# Substitutions in a nanobody against a Pseudomonas DUF2845 protein

Our target is a DUF2845 domain-containing protein from Pseudomonas.

Target sequence: MPHFSFKRGLYLALVMTTVSVALDAQAASTLRCGSQLVSTGDRTFEVQQKCGEPVSQQVVSSREVVNYYRQSEEVIVEEWVYGPSHGMYQYLRFVGGRLTEINSKRGN

Starting nanobody, numbered sequentially along the chain: QVQLQESGGGLVQPGGSLRLSCAASGFTFSEYRMYWVRQAPEKGLEWVSTITSNGGSAYYKDSVKGRFTVSRDNAKNTLYLQMNSLKPEDAAQYYCAALRQGYSWGDFYRGQGTQVTVSS

Co-folded model of the target and the binder:
Amino acid sequence: MPHFSFKRGLYLALVMTTVSVALDAQAASTLRCGSQLVSTGDRTFEVQQKCGEPVSQQVVSSREVVNYYRQSEEVIVEEWVYGPSHGMYQYLRFVGGRLTEINSKRGN
Amino acid sequence: QVQLQESGGGLVQPGGSLRLSCAASGFTFSEYRMYWVRQAPEKGLEWVSTITSNGGSAYYKDSVKGRFTVSRDNAKNTLYLQMNSLKPEDAAQYYCAALRQGYSWGDFYRGQGTQVTVSS
């Protein structure tokens, strides 16, 4: 089964940087975009409509999931980045086109 | 049923150009983000580019920025990839893809691909 593999140094650097005291990432289940809220479970189209286009988007991996019929399916994992807003960036992770994580992280 | 058919691959010299096309049917093309991915021998699938449903924004893998341009014509249900300044490391089978979404986890569809070969 084919898998996306992204070899940006992000994977190794993330492991190393999580040891530092300056880990500012915070998980959330919602994100406010102006007067609108996006929530985990929302699809990419819904997030785009509410929050606009991200400043960055890439496919960071793929993974195999087991569907309702116990069959393996390959889905992609995307990362969308919004910001900066008040020094913060919002990292949105989509698995198979559904928002699964919202993490805020301070930029510099 | 969803069908994606890539074309436009071939053999080019380093520094040359190719334009890939992807004909889409079986879904409302204009409502989907579209992707280009590629696979070299003994390698996994590698993401190349993404374009928004209306074509207003495009995103690229760092190594192809400035050389590749993704576009779409929603009236013709067609996705394009203009590849300039081709390098040997760009040689791969290229696929267009759309993400299937529903009540369960989605999967992406891709066609059979089109081969890009860069002679060195």

All structures and binding outcomes here are predictions, with no experimental measurements behind them.

## 1. p.Gly102Leu

Carrying p.Gly102Leu in CDR3, the binder is predicted to hold the target far more strongly than the starting design does. The glycine backbone hydrogen-bonds to target Arg43 and Arg98, whereas leucine only grazes Arg43. Further along the loop, however, binder Phe108 gains a backbone-to-backbone hydrogen bond with target Glu74. Leucine is less flexible than glycine, so the benefit may come from shaping the loop. This variant becomes the parent, the design we build on and compare against.

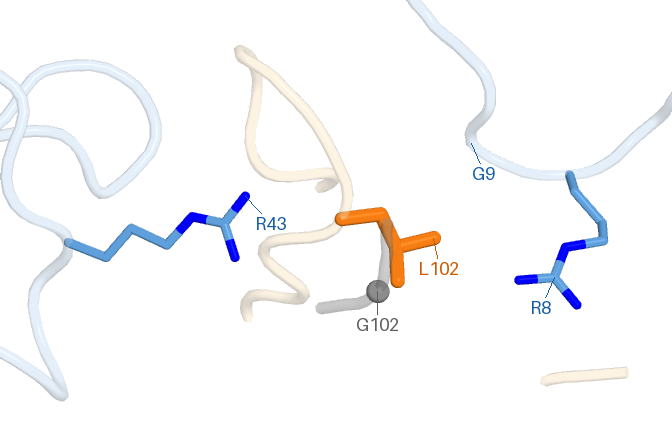
Here is p.Gly102Leu, with the old residue gray, the new one orange, and target Arg8, Gly9 and Arg43 blue. Throughout, dashed lines are the polar contacts of just the one model drawn; the text goes by what most predictions agree on, which may be fewer bonds.

## 2. p.Gln101Arg

We evaluate p.Gln101Arg, next door in CDR3, and the predicted effect on binding is strongly unfavorable. Glutamine rests against target Arg43 and Gly97, with hydrogen bonds to Thr44, to the Gly97 backbone and, through its own backbone, to Arg43. Arginine trades all this for packing against target Phe45, and binder Phe108 loses its hold on target Glu74. A longer, positive side chain may sit poorly beside the target's own Arg43.

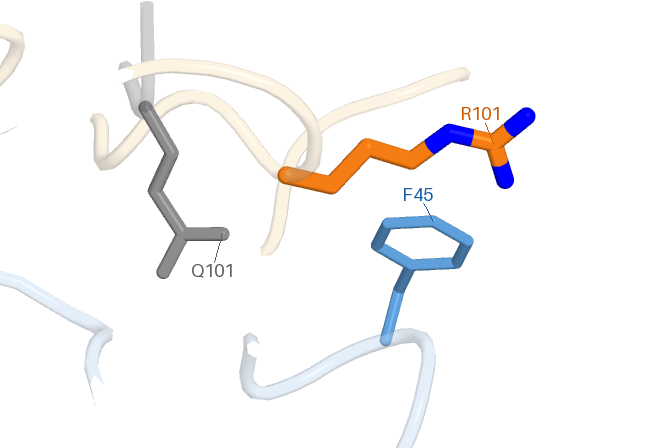
We see p.Gln101Arg with target Phe45, the parent superimposed on the new pose.

## 3. p.Trp105Gly

Our calculations indicate that p.Trp105Gly, also in CDR3, greatly disfavors complex formation. Tryptophan lies against target Val95, while glycine merely brushes Val75. The damage spreads: binder Gly106 loses its backbone hydrogen bond with target Gly96, and binder Tyr59 its packing against target Ser56. The large ring plausibly both covers a hydrophobic spot and steadies the loop.

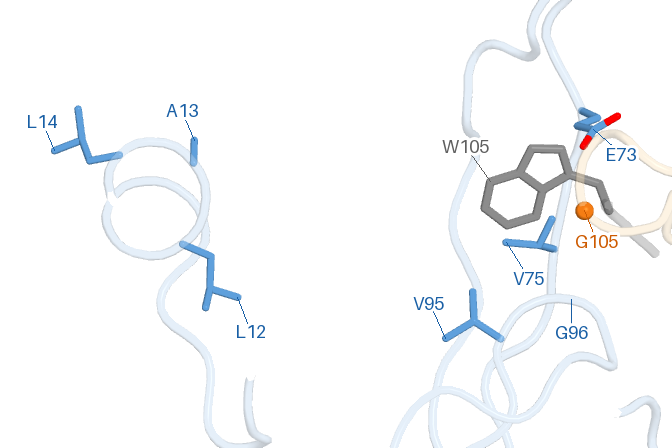
This is p.Trp105Gly among target Leu12, Ala13, Leu14, Glu73, Val75, Val95 and Gly96.

## 4. p.Arg33Gln and p.Phe108Arg

Our model suggests that p.Arg33Gln in CDR1 with p.Phe108Arg in CDR3 severely hinders recognition of the target. In the parent, Arg33 forms a salt bridge with target Glu53 and leans on Trp80, while binder Phe108 packs against target Glu74 and Ile76. The variant cannot be placed reliably, so its contacts are unknown. Either removing the first charge or replacing a hydrophobic ring could be responsible.

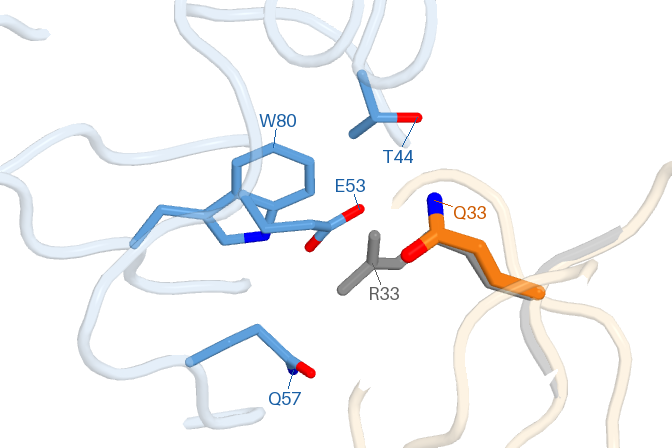
Overlaid on the parent's pose, p.Arg33Gln appears with target Thr44, Glu53, Gln57 and Trp80.

## 5. p.Tyr35Asn

With p.Tyr35Asn in CDR1, the modelled interaction is far weaker than the parent's. Tyrosine does two jobs here: it packs against target Val59, Ile76 and Glu78, and it hydrogen-bonds to Glu78. With asparagine, no dependable binding geometry emerges. Asparagine can make hydrogen bonds too, but it is probably too short to reach this partner and too polar to replace the ring.

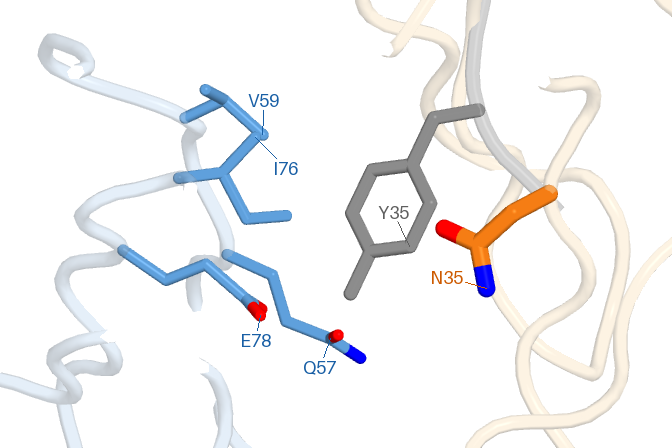
Target Gln57, Val59, Ile76 and Glu78 are drawn around p.Tyr35Asn.

## 6. p.Arg33Tyr and p.Tyr35Ile

We assess p.Arg33Tyr and p.Tyr35Ile together, and the computed verdict on binding is strongly unfavorable. The model settles on no clear arrangement, so we reason from the parent's CDR1. Tyrosine at 33 cannot supply the salt bridge to target Glu53, and isoleucine at 35, though hydrophobic, has no hydroxyl for target Glu78. Both losses may matter.

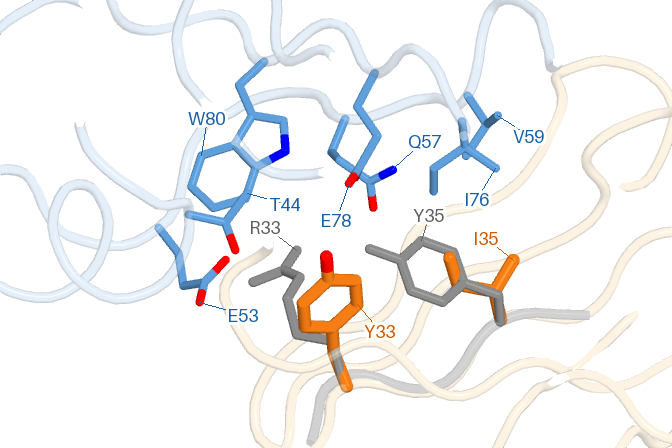
On the parent's pose, p.Arg33Tyr and p.Tyr35Ile appear with target residues including Glu53, Val59, Ile76, Glu78 and Trp80.

## 7. p.Asp107Glu and p.Phe108Ser

By our calculations, p.Asp107Glu with p.Phe108Ser in CDR3 makes complex formation much less favorable. Binder Asp107 sits near target Glu73, a like charge, and glutamate keeps that charge. Serine, meanwhile, removes the ring that lies against target Glu74 and Ile76. We have no trustworthy structure for the variant, but lost packing with no relief from repulsion is a reasonable reading.

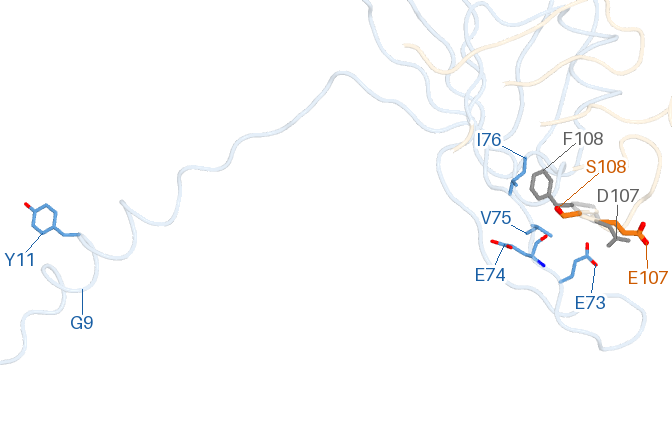
We see p.Asp107Glu and p.Phe108Ser with target Gly9, Tyr11 and Glu73 through Ile76.

## 8. p.Tyr59Asn

The model suggests that p.Tyr59Asn in CDR2 sharply impairs recognition. This tyrosine hydrogen-bonds to target Glu53 and the backbone of Pro54, and lies along Pro54, Ser56 and Gln57. Where the asparagine variant sits is uncertain. As at binder position 35, a short amide seems unable to replace a broad ring with a hydroxyl at its tip.

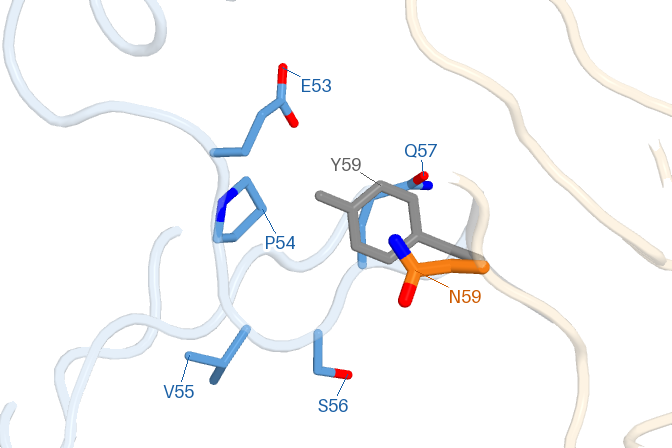
Here p.Tyr59Asn is laid onto the parent's pose beside target Glu53 through Gln57.

## 9. p.Arg33Gln and p.Phe108Tyr

Carrying p.Arg33Gln and p.Phe108Tyr, the binder is expected to bind far more weakly than the parent. This time position 108 keeps an aromatic ring to offer target Ile76, yet no convincing complex is found. Suspicion falls on losing the salt bridge to target Glu53, although we cannot exclude harm from the added hydroxyl.

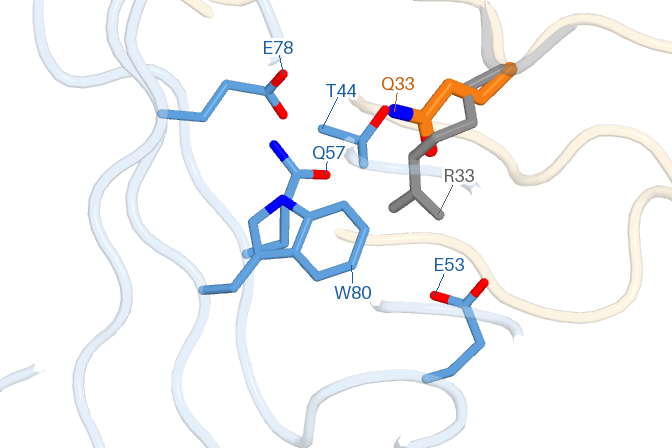
Target Thr44, Glu53, Gln57, Glu78 and Trp80 accompany p.Arg33Gln, overlaid on the parent's pose.

## 10. p.Gln101Arg and p.Trp105Gly

We test p.Gln101Arg and p.Trp105Gly in combination, and the binding prediction is strongly unfavorable. The binder shifts on the target. Its Arg101 keeps a backbone hydrogen bond to target Arg43 and meets Phe45, but the bonds to Thr44 and Gly97 are gone. Binder Gly105 gives up target Val95 and scarcely reaches Gly96. Binder Gly106 and Phe108 also lose their backbone bonds to the target. Neither substitution rescues the other.

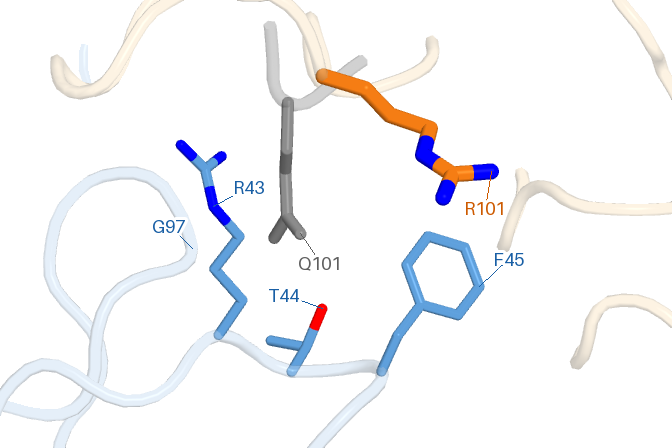
This view shows p.Gln101Arg with target Arg43, Thr44, Phe45 and Gly97.

## 11. p.Gln101Tyr

Our calculations indicate that p.Gln101Tyr favors complex formation. Tyrosine preserves glutamine's packing against target Arg43 and Gly97 and its hydrogen bond to the Gly97 backbone, while dropping the bonds to Arg43 and Thr44. The pose adjusts: binder Leu99 now packs against target Ile76, and binder Asp107 hydrogen-bonds to the backbone of target Glu74. An uncharged ring may suit the flat face of Arg43, and some of the gain may come from repositioning the loop. This is our new parent.

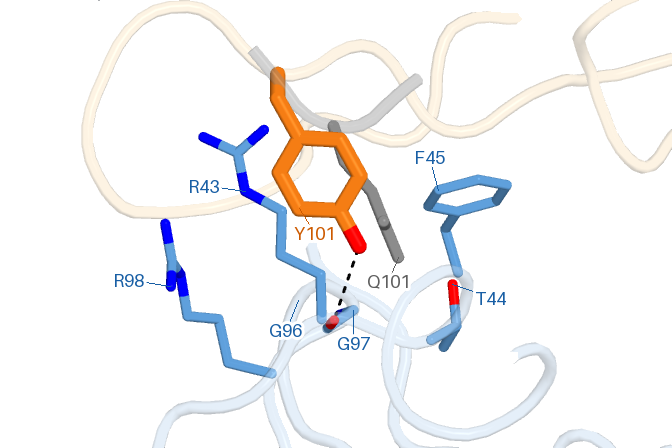
Here is p.Gln101Tyr with target Arg43 through Phe45 and Gly96 through Arg98.

## 12. p.Tyr101Pro and p.Tyr103Gly

In our model, p.Tyr101Pro with p.Tyr103Gly greatly hinders recognition. CDR3 loses two rings, one against target Arg43 and Gly97, the other against target His3, and the variant finds no reliable placement. Proline restricts the backbone while glycine loosens it, so altered loop shape could add to the lost contacts.

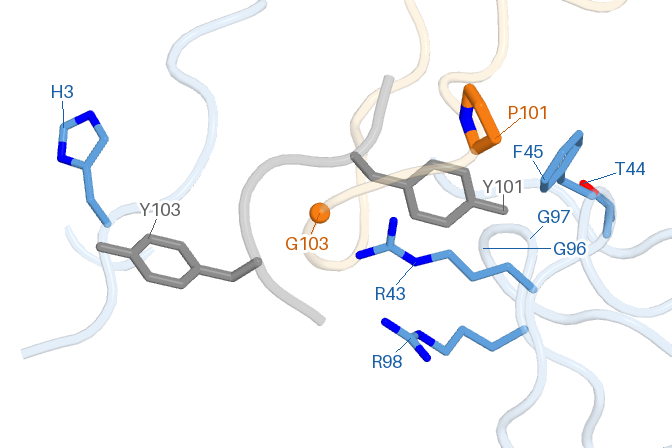
On the parent's pose, p.Tyr101Pro and p.Tyr103Gly appear with target residues including His3, Arg43, Gly97 and Arg98.

## 13. p.Tyr59Leu and p.Arg100Asp

With p.Tyr59Leu in CDR2 and p.Arg100Asp in CDR3, the predicted interaction is much weaker than the parent's. Leucine cannot reproduce tyrosine's hydrogen bonds to target Glu53 and Pro54. Binder Arg100 has no consistent target contact, although reversing its charge might be costly against a site rich in glutamates. The new pose is unresolved, and we cannot separate these effects.

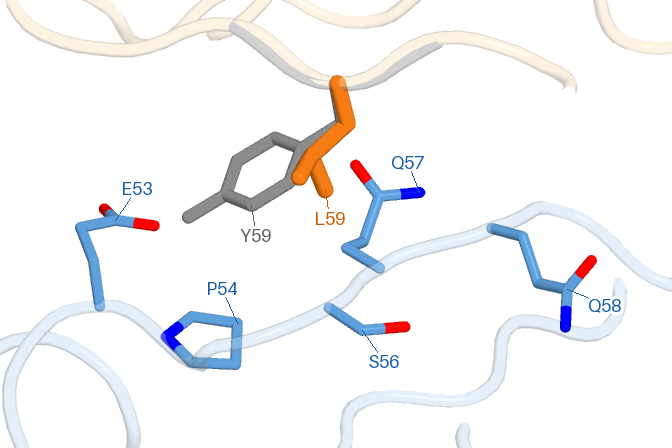
We see p.Tyr59Leu on the parent's pose with target Glu53, Pro54, Ser56, Gln57 and Gln58.

## 14. p.Tyr59His

We evaluate p.Tyr59His, and the computed effect on binding is strongly unfavorable. Histidine is aromatic and can hydrogen-bond, yet it yields no well-defined complex. Its smaller ring probably cannot lie along target Ser56 and Gln57 while also reaching Glu53 and the Pro54 backbone. Reach seems to matter as much as chemical class.

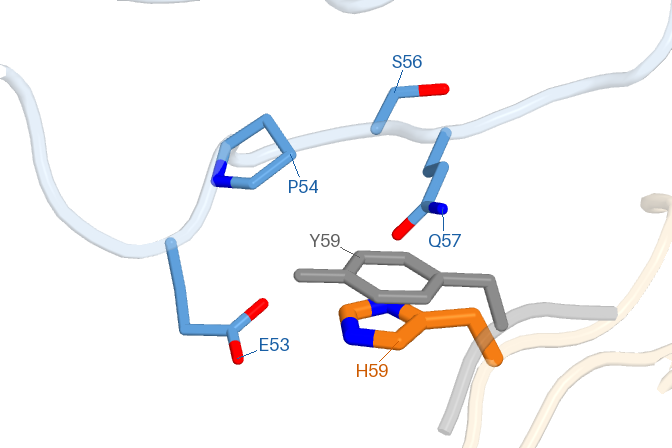
Target Glu53, Pro54, Ser56 and Gln57 are shown with p.Tyr59His.

## 15. p.Gly106Ser and p.Asp107Trp

According to our calculations, p.Gly106Ser with p.Asp107Trp in CDR3 disfavors complex formation. Serine loses glycine's backbone hydrogen bond with target Gly96 and only skims Glu74, Val75 and Gly96. Tryptophan removes the like charge near target Glu73 and packs against Val75, but surrenders aspartate's contact with Glu73 and its bond to the Glu74 backbone. Those lost bonds may outweigh the new packing and reduced repulsion.

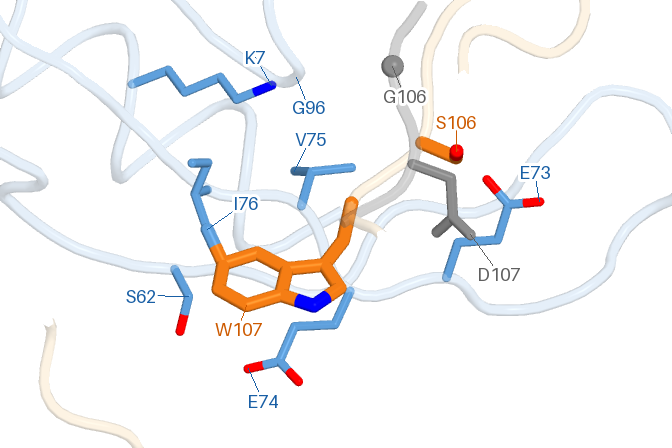
Here are p.Gly106Ser and p.Asp107Trp with target Lys7, Ser62, Glu73 through Ile76, and Gly96.

## 16. p.Thr52Gly and p.Tyr103Gly

Our model suggests that p.Thr52Gly in CDR2 with p.Tyr103Gly in CDR3 enhances recognition. Threonine packs against target Glu53; glycine hardly meets it, and binder Ser57 takes up that contact. At 103, packing against target His3 gives way to glancing contact with Arg43 and Arg98. These contacts do not clearly explain the gain, and neither substitution can claim it alone. We keep both. Since glycine at 103 is acceptable here, proline looks the likelier culprit in variant 12.

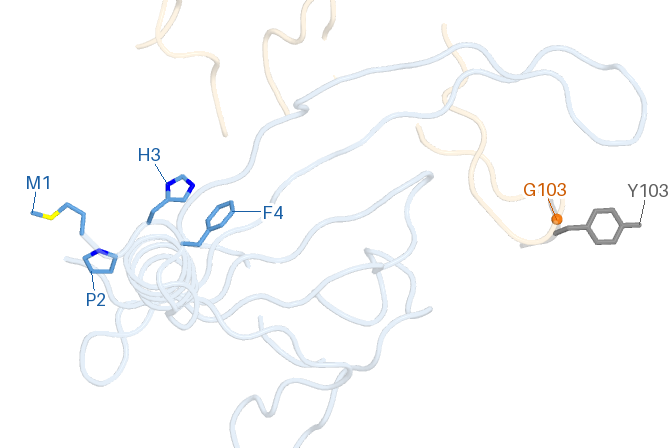
This is p.Tyr103Gly with target Met1, Pro2, His3 and Phe4.

## What the target asks of a binder

The best design is variant 16, which carries p.Thr52Gly, p.Gln101Tyr, p.Gly102Leu and p.Tyr103Gly. It is predicted to bind far better than the start, with a confidently modelled interface.

Its sequence is: QVQLQESGGGLVQPGGSLRLSCAASGFTFSEYRMYWVRQAPEKGLEWVSTIGSNGGSAYYKDSVKGRFTVSRDNAKNTLYLQMNSLKPEDAAQYYCAALRYLGSWGDFYRGQGTQVTVSS

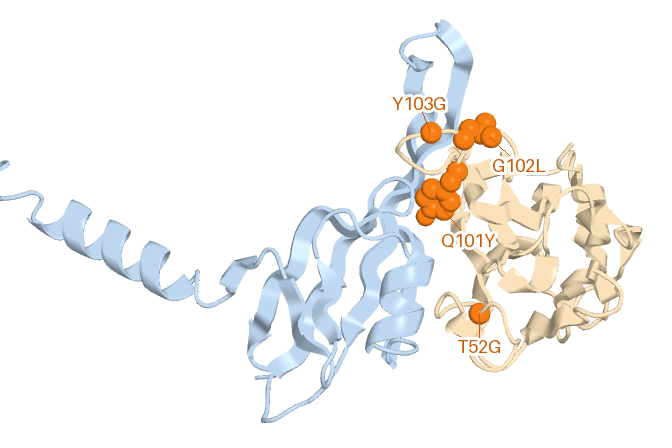
The whole final complex shows the target in pale blue, the binder in pale orange, and side chains that differ from the start as orange spheres.

So what do the predictions favor? In CDR1 and CDR2, they favor tyrosines at binder positions 35 and 59, each combining ring packing with a hydrogen bond to a target glutamate, Glu78 and Glu53 respectively. They also appear to favor a positive Arg33 opposite target Glu53, though we never change it alone. Binder Trp47 and Thr50, which we never vary, cover target Gln57 through Val59.

In CDR3, they favor tyrosine at 101 against target Arg43 and Gly97, leucine over glycine at 102, and tryptophan over glycine at 105, where the final model shows a hydrogen bond to target Glu73. Paired substitutions support keeping binder Gly106, Asp107 and Phe108, which bond to the target backbone at Gly96 and Glu74 and set a ring against Ile76. Positions 52 and 103 can do without side chains, at least together.

The predictions argue against shortening the tyrosines at 35 and 59, neutralizing position 33, placing arginine or probably proline at 101, and trading the loop's hydrogen bonds to the target backbone for extra bulk.